Scientist: The target is the mitochondrial 10 kDa heat shock protein from leotiomyceta.

Target sequence: MSTTLKSIKSLAPLLDRVLVQRVKMEAKTASGIFLPESSRKELNEARVLAVGPGGLDKDGKRVACGVKVGDKVLIPQYGGSPIKVGDEEFSLFKDHDILAKINE

Starting minibinder: SEYGRRHERAMDEFVRVLQLRDEGRIDEALRRADRFERRARRAARADPGRAEPEIGYARLMRDVREELEEIRRAQAAQ

This is the structural model for those sequences.
């Protein structure tokens, strides 16, 4: 069951968690015919919008996440925790579950 | 794709405002947020069915702008 929040200000990722949003595909065909939402494909590319402070190592020391706000990343097609904020849906992933950074 | 490009652009602008906030460039972040919200409203009036990504992010941007204004007021009180 997903949680719906009214404001992005009320979400700060904890530990090694990273808030991302998947890149969306076109809602219409090249001819302009509107495709139903169920026909959209979800890309496994995503943009980082918030980054937690990092997890703790065995000695209790902070280990920063490997990504920063603005990074483009690859994530699994499935997984993460969905969070809806207003009209937009985001995903919360652990840093180590992010597959790669995409250099732009 | 037109929708995908518009959504990615809206997301990129939102992210840029967050980056400016984190860098402490509050006035610059506010100017960008205000410009984005104005453009979103303009797009919604011109083509309401096609303004969906801009409208969604404009609502999120409003929240961030309020945060930025609070930060600016706190700085001015010092």
């Amino acid at each position: 069951m997903s949680t719906t929040l009214k404001s992005i200000k009320s979400l700060a990722p904890l530990l090694d968690r990273v808030l991302v949003q998947r890149v969306k595909m076109e809602a219409k065909t090249a001819s302009g015919i509107f495709l139903p939402e169920s026909s959209r494909k979800e890309l496994n590319e995503a943009r980082v919008l918030a980054v937690g402070p990092g997890g703790l190592d065995k000695d209790g020391k902070r280990v920063a996440c490997g990504v920063k706000v603005g990074d483009k990343v690859l994530i699994p097609q499935y997984g993460g925790s969905p969070i809806k904020v207003g009209d937009e849906e985001f995903s919360l992933f652990k840093d180590h579950d992010i597959l790669a950074k995409i250099n732009e | 794709s037109e929708y995908g490009r518009r959504h990615e652009r809206a997301m990129d602008e939102f992210v840029r405002v967050l980056q400016l906030r984190d860098e402490g460039r509050i006035d610059e972040a506010l100017r960008r947020a205000d410009r984005f919200e104005r453009r979103a409203r303009r797009a919604a009036r011109a083509d309401p069915g096609r303004a969906e990504p801009e409208i969604g992010y404009a609502r999120l941007m409003r929240d961030v702008r309020e945060e930025l204004e609070e930060i600016r007021r706190a700085q001015a009180a010092q």

Colleague: All structures and binding changes here are computed predictions, not measurements.

Scientist: What do the binder edits S1N, M11A and G56H do?

Colleague: Predicted affinity is much lower, and the variant cannot be placed reliably. Originally, S1 rests on target E26, G56 grazes target D87 and E88, and M11 in helix 1 lies against target Q21 and R47. Alanine may give up that packing, but any of the edits could be responsible.

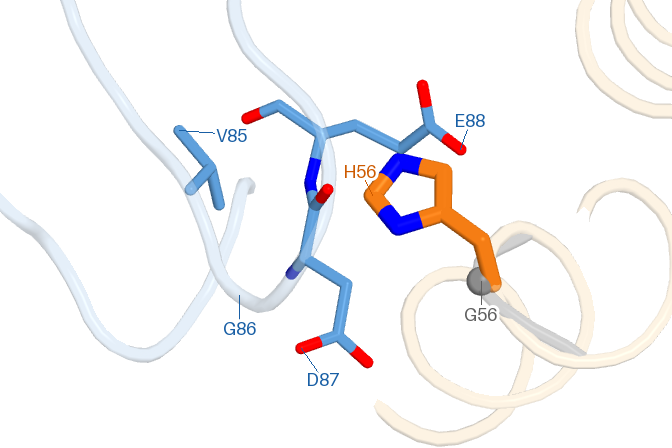
G56H is overlaid on the earlier pose near target D87 and E88, with the old side chain gray, the new one orange and target residues blue. The close-ups each come from a single predicted structure, whose polar contacts are dashed; some don't hold up in repeat predictions, and the text doesn't count them.

Scientist: What about F14Y, R50M and E67A?

Colleague: This variant is expected to be a weaker binder, with an uncertain pose. Tyrosine adds a polar hydroxyl where F14 meets the target's hydrophobic L49, and alanine removes an acidic side chain beside target K9. Either could hurt. Binder loop residue R50 has no lasting target contact.

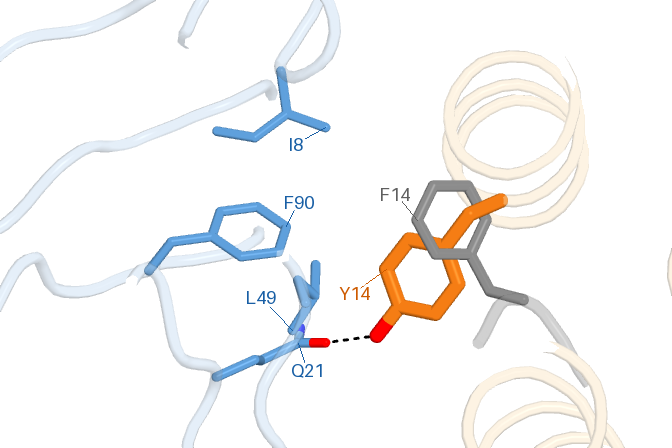
F14Y is shown with target I8, Q21, L49 and F90.

Scientist: And H7F, R59K and D63Q?

Colleague: Predicted affinity is lower, and the new contacts are unclear. Phenylalanine cannot make H7's hydrogen bond to target E88. The other edits may disturb R59's salt bridge to target D87 and D63's hydrogen bond to target S7.

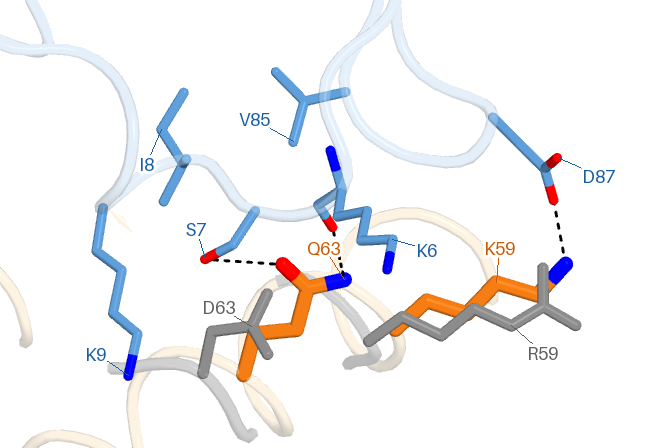
D63Q and R59K appear with target S7, K9 and D87.

Scientist: What does G56R do alone?

Colleague: It raises predicted affinity, so this variant becomes the parent sequence for further edits. Where glycine in helix 3 hardly reaches the target, arginine lies against target D87 and E88 and forms a salt bridge with E88. A long, positive side chain seems to suit this acidic patch.

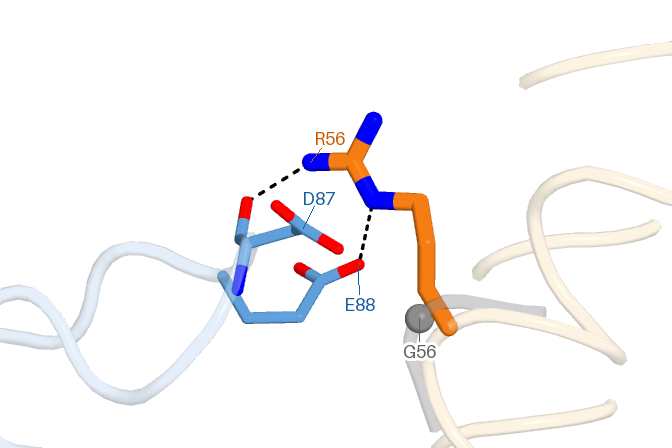
G56R is shown beside target D87 and E88.

Scientist: From there, how do S1Y, D22M and R56H fare?

Colleague: The variant is expected to be a much weaker binder, with no dependable pose. Histidine, shorter and mostly neutral, probably loses the salt bridge to target E88. The other edits could contribute, since the parent's S1 hydrogen-bonds to target E26 and its D22 brushes target V69.

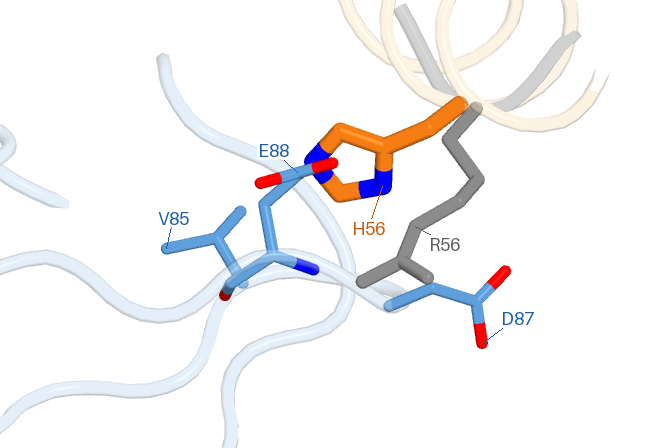
R56H is overlaid on the earlier pose near target V85, D87 and E88.

Scientist: What about V15M by itself?

Colleague: Predicted affinity falls sharply. V15 in helix 1 sits against target L49. Methionine is also hydrophobic but longer, so space may be tight, though there is no trustworthy pose to confirm it.

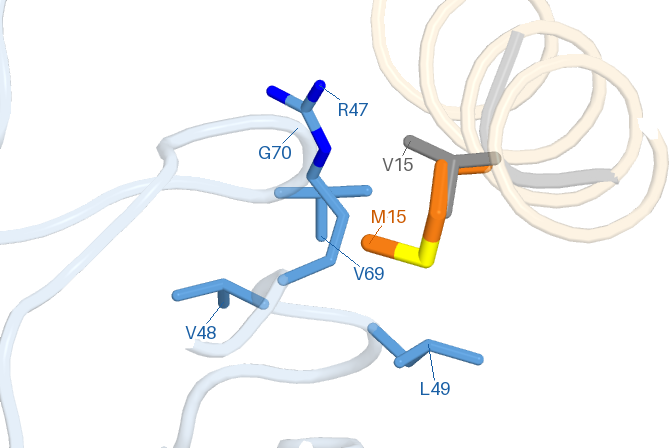
V15M is overlaid on the earlier pose near target R47, L49 and G70.

Scientist: And V15W with Q19N and L60H?

Colleague: Predicted affinity is far lower, and the placement is unresolved. Tryptophan may crowd target L49, while asparagine may be too short for Q19's hydrogen bond to the backbone of target V69. Histidine adds polarity where L60 nestles against target V85, E88 and F90.

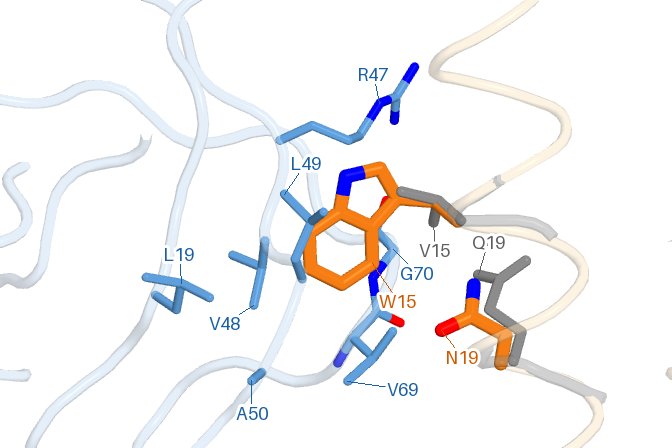
V15W and Q19N are overlaid on the earlier pose near target L49, V69 and G70.

Scientist: What happens with H7R, R32E and A43S?

Colleague: This is expected to be a stronger binder, and all three edits join the parent sequence. H7 hydrogen-bonds to target E88, whereas R7 bonds to the backbone of target R22 and V23 and leans on target M25. Arginine's reach and hydrogen-bond donors suit exposed backbone. The helix 2 edits at 32 and 43 make no persistent target contact, so R7 is the likeliest cause, though it isn't isolated.

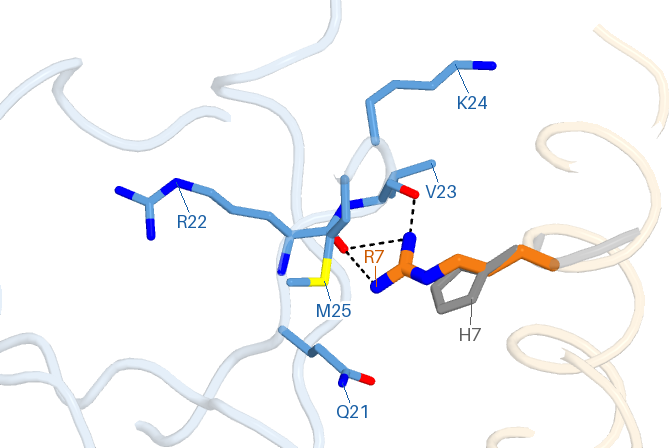
H7R is shown near target R22, V23 and M25, with the old binder overlaid on the new pose.

Scientist: How does V15H compare?

Colleague: Its predicted affinity is much lower, with no clear pose. The parent's V15 now sits against target G70. Like methionine and tryptophan, histidine is larger than valine, which again suggests limited room.

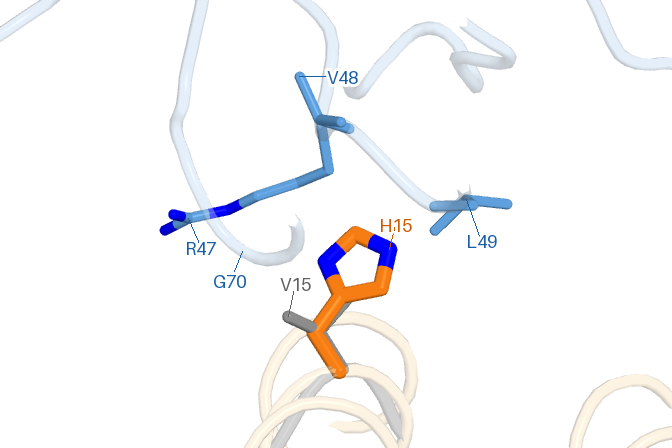
V15H is overlaid on the earlier pose near target R47, L49 and G70.

Scientist: What about E8D, Y57N and D63P?

Colleague: A much weaker binder is expected, in a different pose. The shorter D8 loses the salt bridge to target K72, and N57 loses the hydrogen bond to target Q21. P63 gives up the bond to target S7 and only skims target N44. Proline may also distort helix 3.

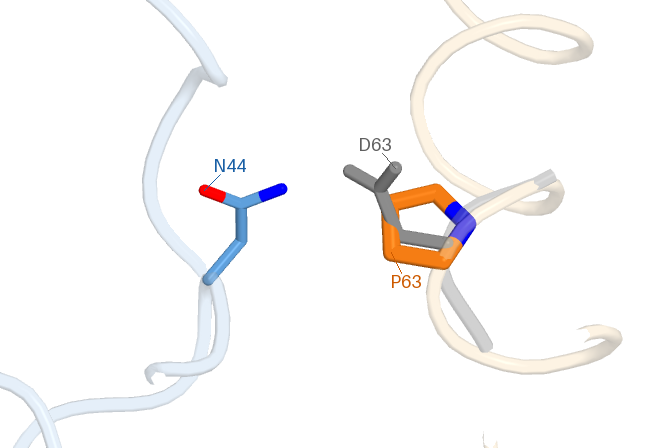
D63P is shown near target N44, with the old binder overlaid on the new pose.

Scientist: And Y3E, D63E and E66R?

Colleague: Predicted affinity drops. Binder position 3 has no stable target contact either way, and E63 keeps the hydrogen bond to target S7. R66 loses the salt bridge to target K9, making that charge reversal the main suspect.

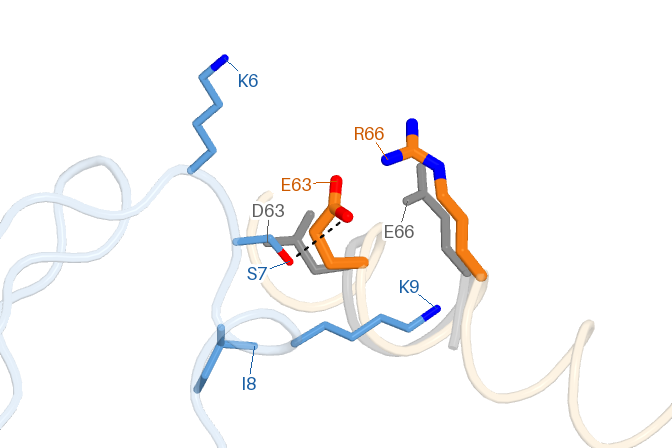
D63E and E66R appear with target S7 and K9.

Scientist: What do D22A, R42E and I71A do?

Colleague: Predicted affinity is higher, and this becomes the parent sequence. A22 touches target V69 as aspartate does, perhaps suiting that hydrophobic neighbour better. Binder positions 42 and 71 have no regular target partner. Elsewhere, V15 gains packing with target R47 and Y57 with target Q21, while L18 leaves target V69. The contacts don't single out an edit.

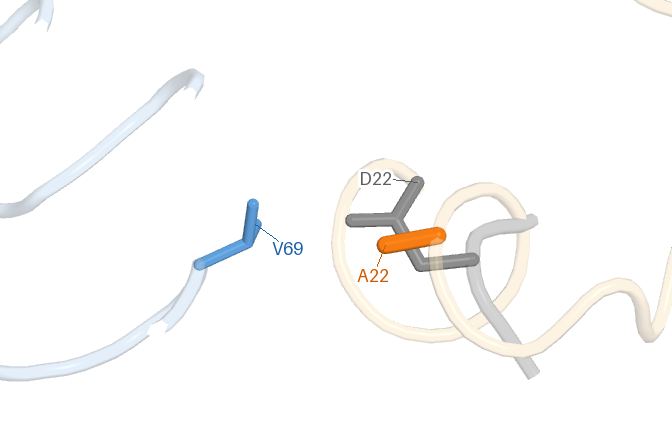
D22A is shown beside target V69.

Scientist: How about M11I, P48V and D63E?

Colleague: Predicted affinity is essentially unchanged, so the parent sequence stays. Like methionine, I11 covers target Q21, V23 and R47, suggesting that another hydrophobic side chain can serve. Binder loop position 48 remains unengaged. E63 adds a backbone hydrogen bond to target I8, but losses such as Q19's packing against target V69 and G70 may offset it.

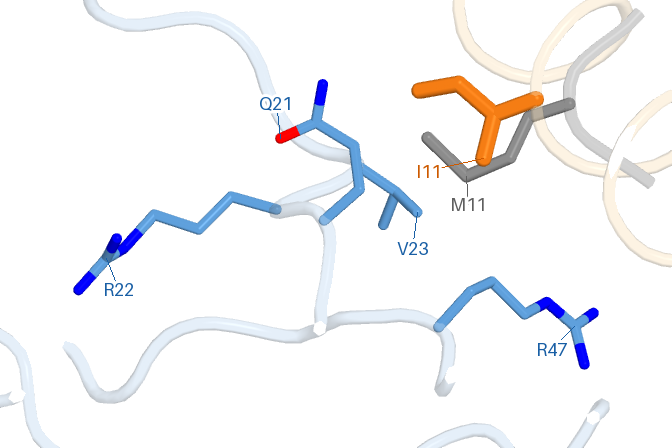
M11I appears with target Q21, V23 and R47.

Scientist: And Q19V, R21K and Y57I?

Colleague: The variant is expected to be a far weaker binder, and its pose is uncertain. Isoleucine cannot make Y57's hydrogen bond to target Q21, and valine may not reach target V69 and G70 as Q19 does. R21 only brushes target L49, so its edit may matter less.

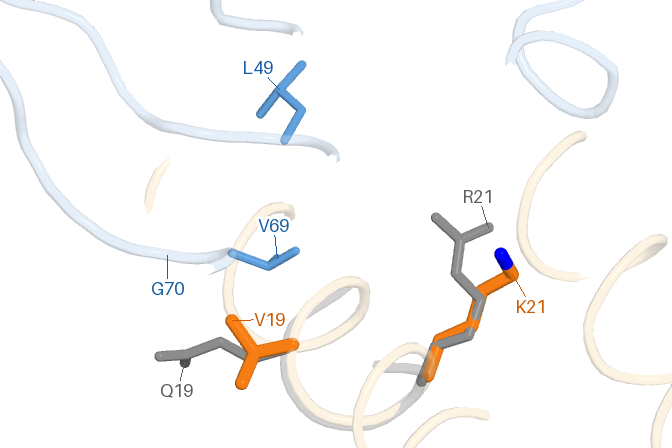
Q19V and R21K are overlaid on the earlier pose near target L49, V69 and G70.

Scientist: What does R7W do alone?

Colleague: It lowers predicted affinity. Tryptophan rests on target K24 but loses the backbone hydrogen bonds to target R22 and V23. Binder R56 also ends up near the like-charged target K24, and R59 loses its salt bridge to target D87. Bulk apparently cannot replace arginine's hydrogen bonds.

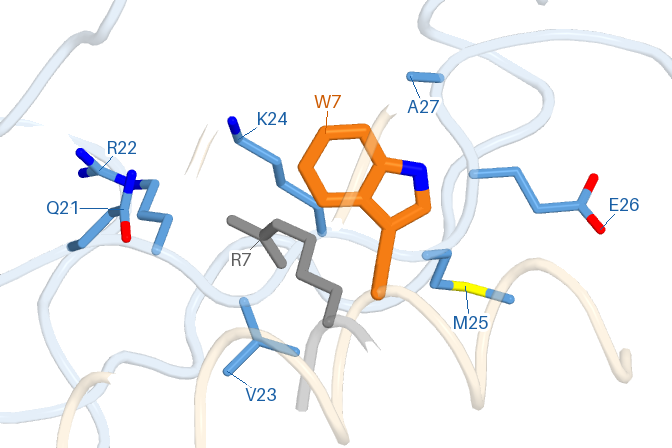
R7W is shown with target R22, V23, K24 and M25.

Scientist: What about S1G, D63E and E67K?

Colleague: A weaker binder is expected. G1 loses a faint contact with target E26, while E63 adds backbone hydrogen bonds to target I8 and K9. K67 still touches target K9, but now pairs like charges, which plausibly hurts. The salt bridges from E70 to target K9 and from R59 to target D87 also disappear.

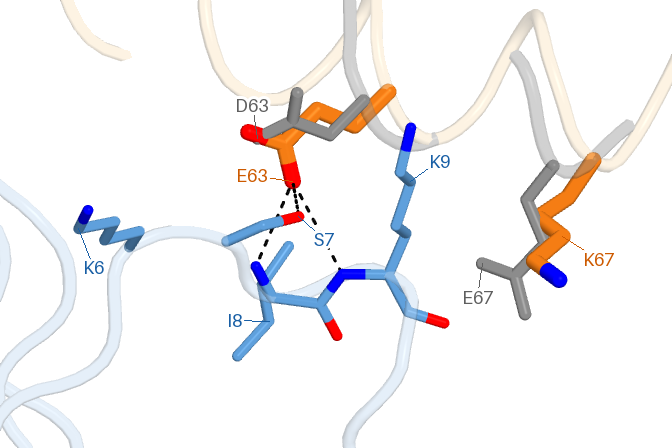
D63E and E67K appear with target S7, I8 and K9.

Scientist: Which design is best overall?

Colleague: The one carrying H7R, D22A, R32E, R42E, A43S, G56R and I71A. Its predicted affinity is far higher than the starting design's, and its interface is modelled with confidence.

Final sequence: SEYGRRRERAMDEFVRVLQLRAEGRIDEALREADRFERRARESARADPGRAEPEIRYARLMRDVREELEEARRAQAAQ

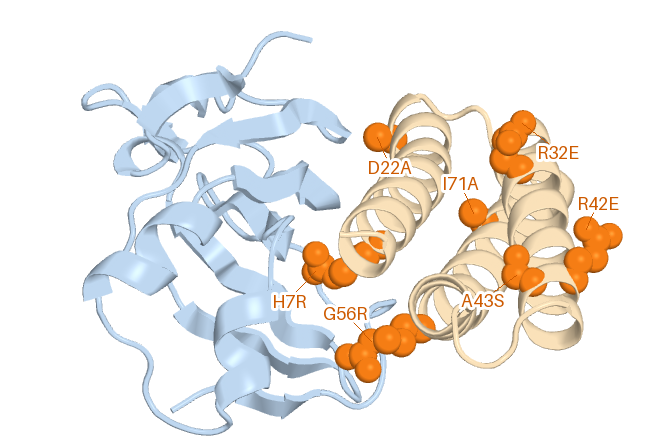
The final complex shows the target in pale blue and the binder in pale orange, with side chains that differ from the start as orange spheres.

Scientist: So what does this target want from a binder?

Colleague: The predictions favor an interface built from helices 1 and 3. Single edits give the clearest evidence: arginine at binder position 56 for target D87 and E88, arginine at 7 for the backbone of target R22 and V23, and a compact valine at 15 against target R47 and G70.

Contacts and combined edits suggest the rest. Hydrophobic side chains suit binder position 11, against target V23, and 60, against target F90. Y57 offers a hydrogen bond to target Q21, and Q19 reaches target V69 and G70. Opposite charges pair binder E8 with target K72, D12 with target R47, R59 with target D87, and E66 and E70 with target K9.

On the binder, the predictions argue against larger residues at 15 and tryptophan at 7. Less certainly, they also disfavor proline within helix 3, shorter side chains at 8, 19 and 57, and positive charges facing target K9.